Interviewer: The target is a Suppressor of forked domain-containing protein from Obtectomera: MENRNGGRERAEALFEQVLAVYPARVDVCSTYVDMLVKNGDKEHVRQVMERMTSQTLPARKMKILYKKWIEVEERMGDHDQAEVIRQRAAQYMEKAKF

The starting antibody, numbered sequentially along its heavy chain (HC) and light chain (LC), is: VH: QVQLVQSGAEVKKPGSSVKVSCKASGGNISFQRFSWVRQAPGQGLEWMGWIEPLFGKENYAQKFQGRVIITADESSNTAYMELNSLKSEDTAVYYCAKRAVERIRRSGRTIVIELDIWGQGTMVTVSS VL: DIVLTQTPLSLPVSLGDQASISCRSSQSVLYYNGKYYLHWYLQKPGQSPKLLIYKASIRASGVPDRFSGSGSGTDFTLKISRVEAEDLGVYFCSQFYYSTPITFGAGTKLELK

Here is the predicted structure of the unmutated complex.
Amino acid sequence: MENRNGGRERAEALFEQVLAVYPARVDVCSTYVDMLVKNGDKEHVRQVMERMTSQTLPARKMKILYKKWIEVEERMGDHDQAEVIRQRAAQYMEKAKF
Amino acid sequence: QVQLVQSGAEVKKPGSSVKVSCKASGGNISFQRFSWVRQAPGQGLEWMGWIEPLFGKENYAQKFQGRVIITADESSNTAYMELNSLKSEDTAVYYCAKRAVERIRRSGRTIVIELDIWGQGTMVTVSS
Amino acid sequence: DIVLTQTPLSLPVSLGDQASISCRSSQSVLYYNGKYYLHWYLQKPGQSPKLLIYKASIRASGVPDRFSGSGSGTDFTLKISRVEAEDLGVYFCSQFYYSTPITFGAGTKLELK
Repeated sequence: MENRNGGRERAEALFEQVLAVYPARVDVCSTYVDMLVKNGDKEHVRQVMERMTSQTLPARKMKILYKKWIEVEERMGDHDQAEVIRQRAAQYMEKAKF
Repeated sequence: QVQLVQSGAEVKKPGSSVKVSCKASGGNISFQRFSWVRQAPGQGLEWMGWIEPLFGKENYAQKFQGRVIITADESSNTAYMELNSLKSEDTAVYYCAKRAVERIRRSGRTIVIELDIWGQGTMVTVSS
Repeated sequence: DIVLTQTPLSLPVSLGDQASISCRSSQSVLYYNGKYYLHWYLQKPGQSPKLLIYKASIRASGVPDRFSGSGSGTDFTLKISRVEAEDLGVYFCSQFYYSTPITFGAGTKLELK
């Protein structure tokens, strides 16, 4: 029962720090979100994905982020929310240019 | 507001193939699930399959497995259904339909509707 | 595949009548979230089907209050409290949940006597 909350907080702070410096690192975002899903922190997953998809990033990276978000919502068992994200992504990516 | 516009009616001979198109507007096709449903004259509805292009997933009704190919082309935002080895019993109107979400205003709840938005239908007649 | 059996196949009515259409599924459409994934569509002549009722009892947007859905287990009912001319057509029950195969009932034609 040793200090899982403390280790989790340090890992989250490190991920947040890396993404603050390198906001286009979707691979880092993916790893961070996978950790949050494993810890059962649905609300934090959504906060991170909301922030990441609110950035102005290249269309390819936005597609990766939306694909990841849909995957993790389904992995968390929320098929309705996954479809909400699909519709949002479809509208966003229709307007995006290469 | 998503719209689905299908290709025009076709007359085919037995043993040939047909490829029906469904052009979507109001959303990138890769992120959407599209189904194909057919209706023989005077008959009920019969689901043929769906595609989710983003994930490279398809699911075909057992009856059509091996004869139907559902594809999508992101550049034209168009889904396709190809039915091979046509028989007279394949004479039908073929619909594309897509999933959508609806927000219930009173509760704010979201519902997912698998077959919410439908194309206008494409009549395919198979005769010699 | 889940087979949906509709009764009756034809339902003659006068305008203003109450109408009731039954759909029986060959197996449960209840999922672990406690919801029945049984849906109702109306198809008018020459038109694509339109959703009326989702998840047994939820009216789709723009569907009048005279339409109601109910049921549990494998037995489901669509009711129309007062039939209007615009309600005439063929009613289909359908079942779908996320990635499962979609099936339809054979249809019930609501028509004037």

Designer: All structures and binding changes here are computed predictions, unconfirmed by measurement.

Interviewer: Does alanine in place of HC Val101, in CDR-H3, improve recognition?

Designer: No, predicted recognition worsens, so valine stays. It packs against target Glu83, Val84 and Gln87, whereas alanine makes only a backbone hydrogen bond to Gln87. A lone methyl probably covers too little of this helix.

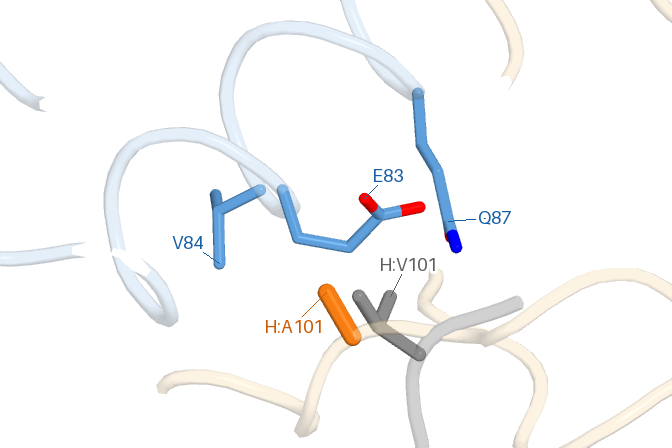
HC Val101 to alanine near target Glu83, Val84 and Gln87, with the old side chain gray, the new orange and the target blue. Throughout, dashed lines are the polar contacts of just the one model drawn; some don't hold up in repeat predictions, and the text doesn't count them.

Interviewer: What about alanine in place of HC Val112, in the same loop?

Designer: Improvement, as predicted, making this the running best. Both residues pack against target Asp80 and Glu83, and HC Glu74 loses a salt bridge to target Lys63, so the contacts don't explain the gain.

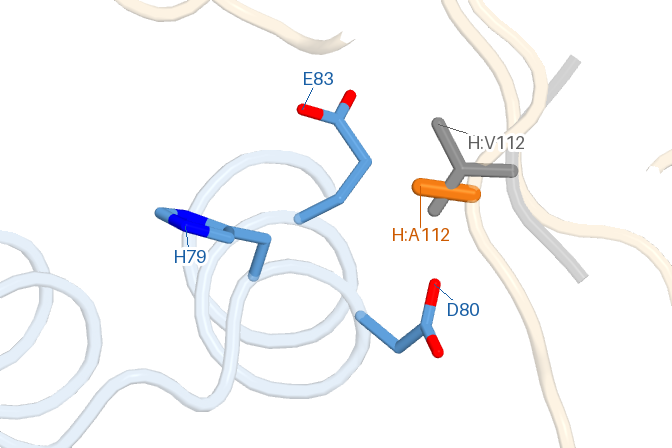
HC Val112 to alanine near target His79, Asp80 and Glu83.

Interviewer: Is binding worse with tyrosine in place of HC Phe31, arginine in place of HC Glu52 and alanine in place of HC Leu54?

Designer: Yes, far worse in the prediction. Phe31, in CDR-H1, ordinarily rests against target Lys63, Ala89, Ala90 and Met93. In CDR-H2, Glu52 pairs with target Arg86 and Leu54 touches target Lys67. The mutant has no reliable placement. Arginine might repel Arg86, but three simultaneous mutations obscure the cause.

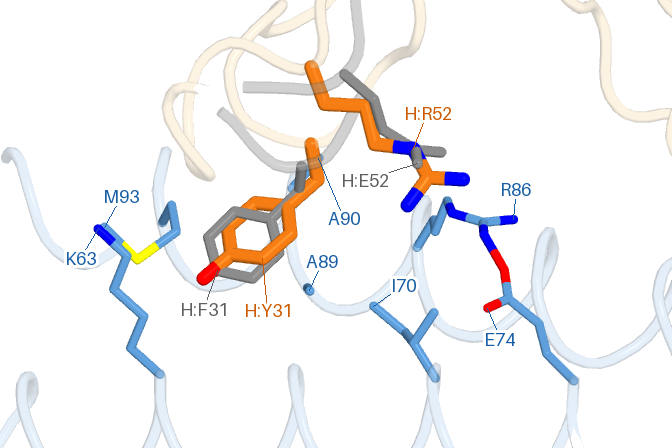
HC Phe31 to tyrosine and Glu52 to arginine near target Lys63, Arg86 and Met93.

Interviewer: Is threonine in place of HC Phe31, alone, a help or a liability?

Designer: A large predicted liability, leaving the binding mode uncertain. Small, polar threonine presumably cannot replace the ring's broad contact with the mostly nonpolar patch around target Ala89, Ala90 and Met93.

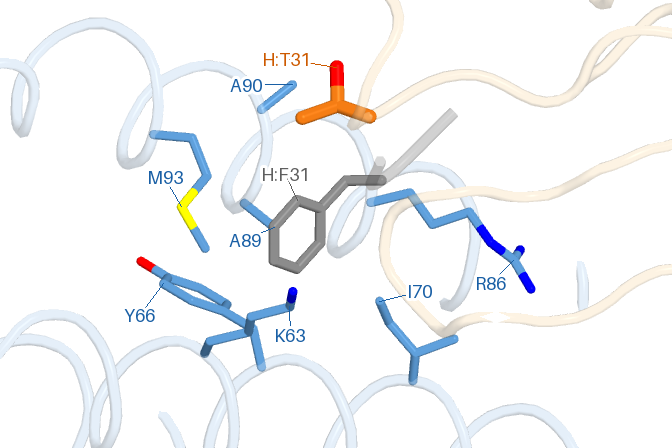
HC Phe31 to threonine near target Ala89, Ala90 and Met93.

Interviewer: Is arginine in place of HC Leu54 bad news?

Designer: Yes, modelled binding suffers badly, and no convincing complex emerges. Leucine packs against target Lys67, with Lys63 nearby. Lysine's hydrocarbon stem suits a nonpolar neighbour, while its charged tip probably repels arginine.

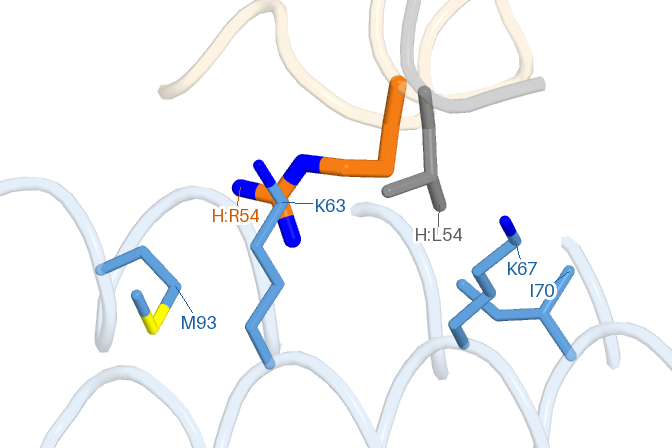
HC Leu54 to arginine, overlaid on the earlier pose, near target Lys63 and Lys67.

Interviewer: Does leucine in place of HC Glu52 outperform the running best?

Designer: No, it is predicted to underperform. Leucine still touches target Arg86 but cannot form glutamate's salt bridge, suggesting that the charge matters.

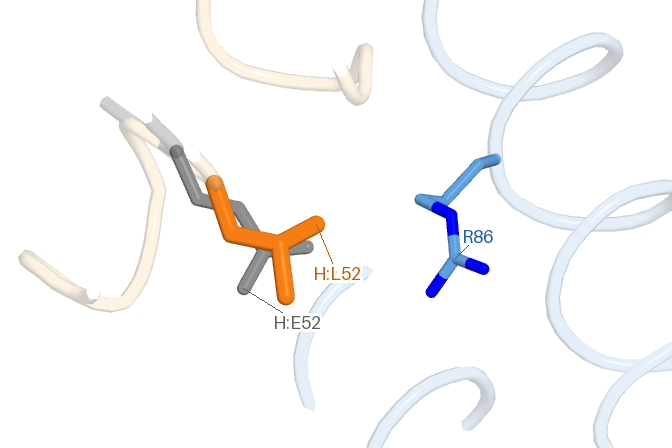
HC Glu52 to leucine near target Arg86.

Interviewer: Does recognition improve with alanine in place of HC Asn28 and histidine in place of LC Tyr98?

Designer: Yes, predicted recognition improves, and both join the running best. In CDR-H1, alanine gives up contact with target Glu94 but keeps the backbone hydrogen bond to Ala90 and the packing on Ala90 and Met93. In CDR-L3, histidine retains tyrosine's contact with target His79 and adds hydrogen bonds to it and target Glu74. Those bonds may help, though neither mutation is isolated.

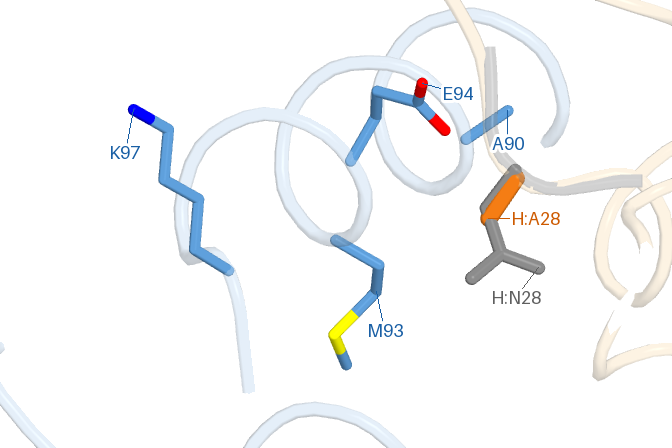
HC Asn28 to alanine near target Ala90, Met93 and Glu94.

Interviewer: A verdict on tyrosine in place of HC Glu52, leucine in place of LC Tyr32 and histidine in place of LC Tyr37?

Designer: Decline, by prediction. The new tyrosine hydrogen-bonds to target Arg86, but the salt bridge goes. In CDR-L1, Tyr32's hydrogen bond to the target Gly77 backbone and Tyr37's to target Asp80 vanish, and neither replacement makes steady contact. Any of these losses could contribute.

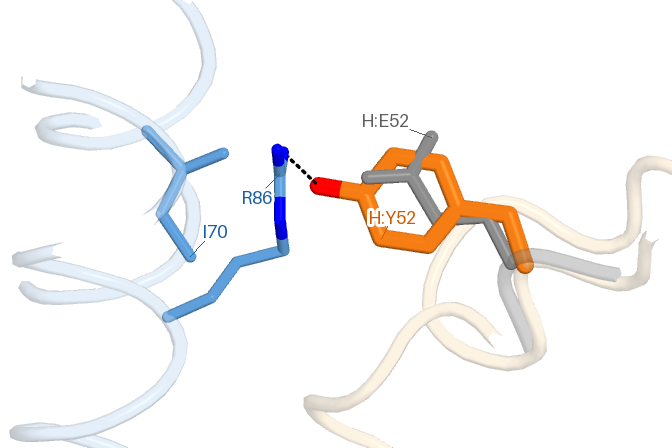
HC Glu52 to tyrosine near target Ile70 and Arg86.

Interviewer: Is the antibody a worse binder with isoleucine in place of HC Arg99?

Designer: Yes, it is expected to bind far worse, and its position becomes uncertain. This CDR-H3 arginine forms a salt bridge with target Asp80 and packs against Glu83. That acidic patch probably needs a positive partner.

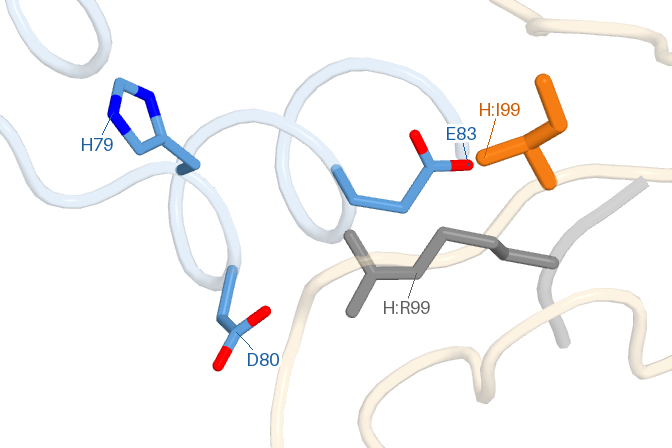
HC Arg99 to isoleucine, overlaid on the earlier pose, near target Asp80 and Glu83.

Interviewer: Help or liability: serine in place of HC Phe31, tryptophan in place of LC Tyr37 and tyrosine in place of LC His98?

Designer: A severe computed liability, with no dependable docking. The mutations remove the ring lying on target Met93 and the side chains that hydrogen-bond to target Asp80, Glu74 and His79. Serine could suffice, given threonine's result, but the effects aren't separated.

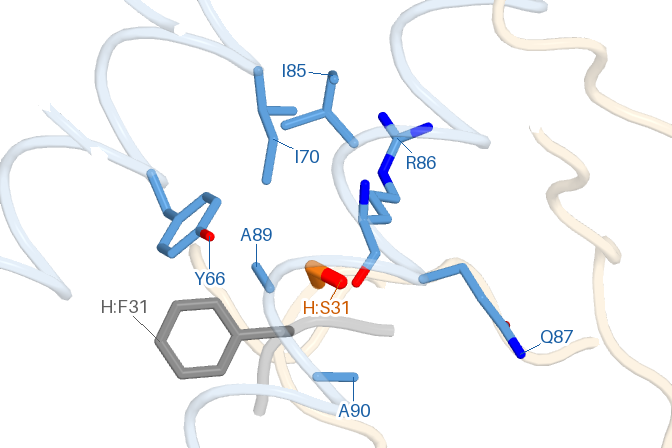
HC Phe31 to serine, overlaid on the earlier pose, near target Tyr66, Ala89 and Ala90.

Interviewer: Are isoleucine in place of HC Phe31 and tryptophan in place of LC Tyr32 bad news?

Designer: Yes, predicted binding falls sharply, and the complex is unsettled. Isoleucine is nonpolar but may lack the ring's shape and reach. Tryptophan, lacking the hydroxyl of the tyrosine beside target Gly77, could also be responsible.

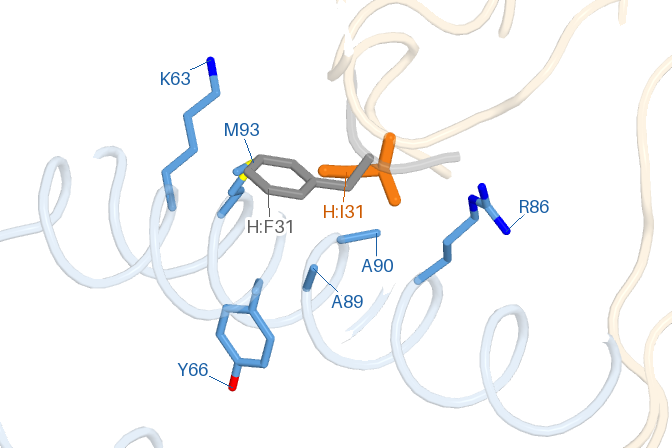
HC Phe31 to isoleucine near target Lys63, Ala90 and Met93.

Interviewer: Does a mutant with leucine in place of HC Gln32, isoleucine in place of HC Leu54 and glutamate in place of HC Thr110 outperform the running best?

Designer: It does in the prediction, and becomes the running best. In CDR-H1, leucine keeps the contact with target Ala90. Isoleucine touches target Lys63 as well as Lys67. In CDR-H3, glutamate keeps the packing on target Val84 and adds a salt bridge to Arg88. HC Phe31 also reaches target Ile70. Extra packing and charge pairing plausibly help, but no single mutation can take the credit.

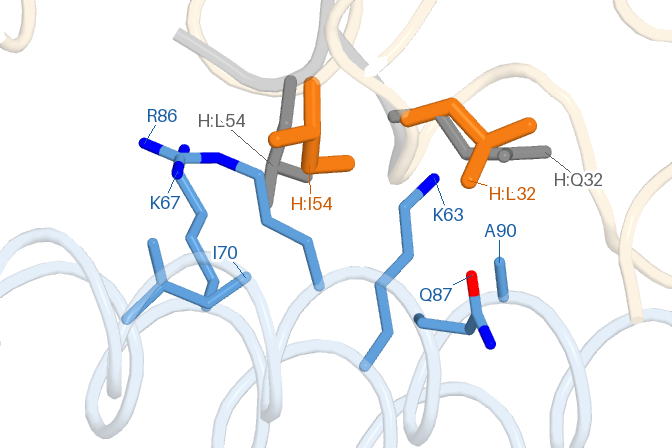
HC Leu54 to isoleucine and Gln32 to leucine near target Lys63, Lys67 and Ala90.

Interviewer: Does recognition improve with isoleucine in place of HC Arg99 and valine in place of HC Ile113?

Designer: No, modelled recognition worsens greatly. Position 99 loses its hold on target Asp80 and Glu83, while position 113 makes no steady contact either way. HC Lys98, Val101 and Ala112 also lose contacts, suggesting that arginine helps seat the whole loop.

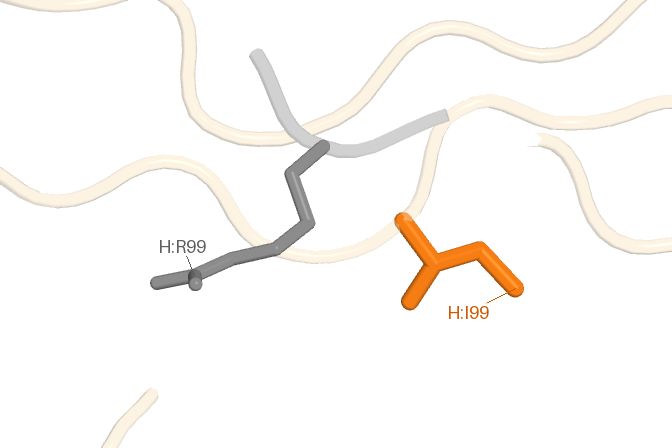
HC Arg99 to isoleucine, with the old binder overlaid on the new pose.

Interviewer: The effect of proline in place of HC Arg105, threonine in place of HC Ser107 and asparagine in place of LC Lys35?

Designer: None, essentially, in the prediction, so the running best stands. These CDR-H3 and CDR-L1 positions make no steady target contact before or after, which probably explains their tolerance.

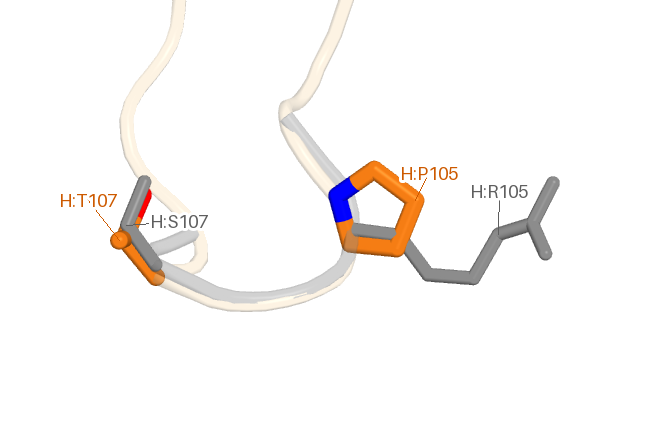
HC Arg105 to proline and Ser107 to threonine.

Interviewer: Is binding worse with isoleucine in place of HC Arg99, glutamate in place of HC Arg109 and asparagine in place of LC Tyr36?

Designer: Yes, far worse as computed. Isoleucine touches target Glu83, but the bridge to Asp80 is gone. The other two positions never steadily engage the target. New salt bridges, from HC Arg33 to target Glu83 and LC Lys35 to target Asp80, apparently don't compensate.

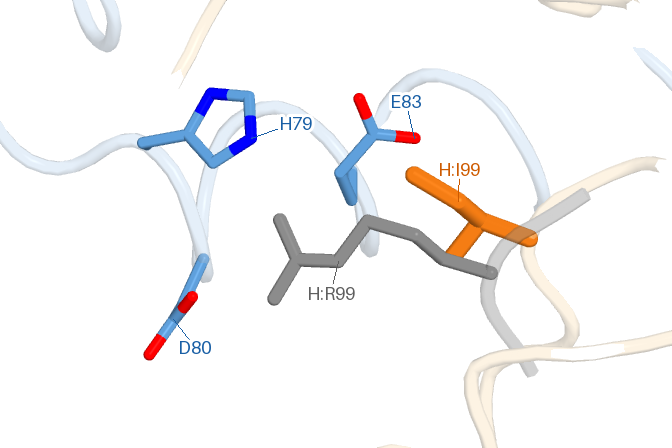
HC Arg99 to isoleucine near target His79, Asp80 and Glu83.

Interviewer: Help or liability: tyrosine in place of HC Phe31, histidine in place of HC Arg99 and leucine in place of HC Ile111?

Designer: A major predicted liability, without a trustworthy pose. Tyrosine's hydroxyl may crowd the patch that phenylalanine fills, and histidine, shorter and mostly neutral, probably pairs poorly with target Asp80. Ile111 only grazes target Val84. Individual contributions remain unresolved.

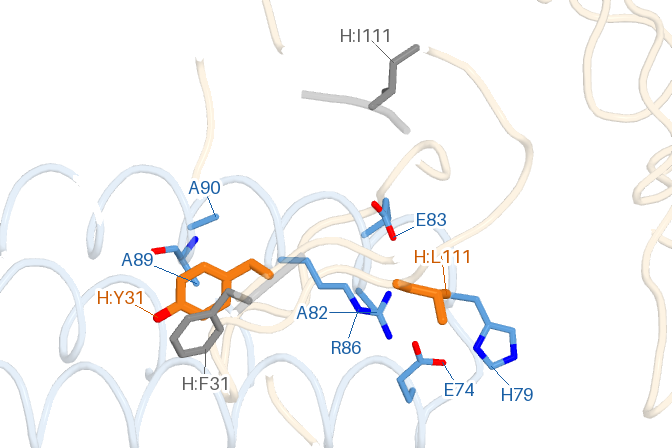
HC Phe31 to tyrosine and Ile111 to leucine, overlaid on the earlier pose, near target Glu83, Arg86 and Ala90.

Interviewer: Which design is best overall?

Designer: The one carrying HC Ala28, Leu32, Ile54, Glu110 and Ala112 with LC His98. It is predicted to bind far better than the start, with a confidently modelled interface: VH: QVQLVQSGAEVKKPGSSVKVSCKASGGAISFLRFSWVRQAPGQGLEWMGWIEPIFGKENYAQKFQGRVIITADESSNTAYMELNSLKSEDTAVYYCAKRAVERIRRSGREIAIELDIWGQGTMVTVSS VL: DIVLTQTPLSLPVSLGDQASISCRSSQSVLYYNGKYYLHWYLQKPGQSPKLLIYKASIRASGVPDRFSGSGSGTDFTLKISRVEAEDLGVYFCSQFYHSTPITFGAGTKLELK

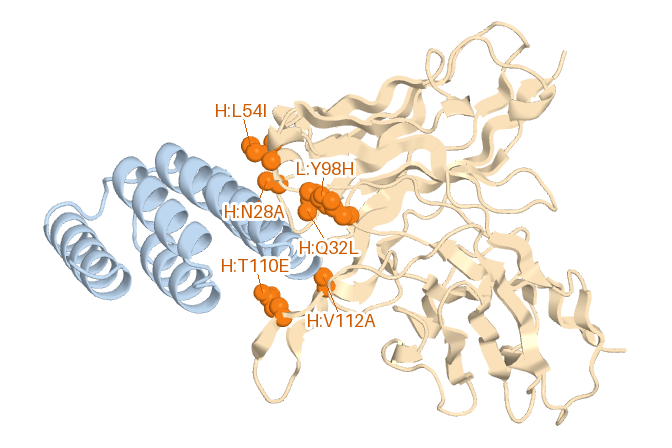
The final complex, with the target pale blue, the binder pale orange and the changed side chains as orange spheres.

Interviewer: What does this target want from a binder?

Designer: The predictions favor phenylalanine at HC 31, covering the patch around target Tyr66, Ile70, Ala90 and Met93, and complementary charges: HC Arg99 for target Asp80 and HC Glu52 for target Arg86. They favor a nonpolar residue at HC 54 beside the target's lysines, valine's bulk at HC 101 and a small side chain at HC 112. HC Glu110 facing target Arg88 and LC His98 bonding to target Glu74 and His79 look useful, though each arrives with other mutations. Avoid replacing Phe31, neutralizing either established salt bridge, or putting a positive charge at HC 54.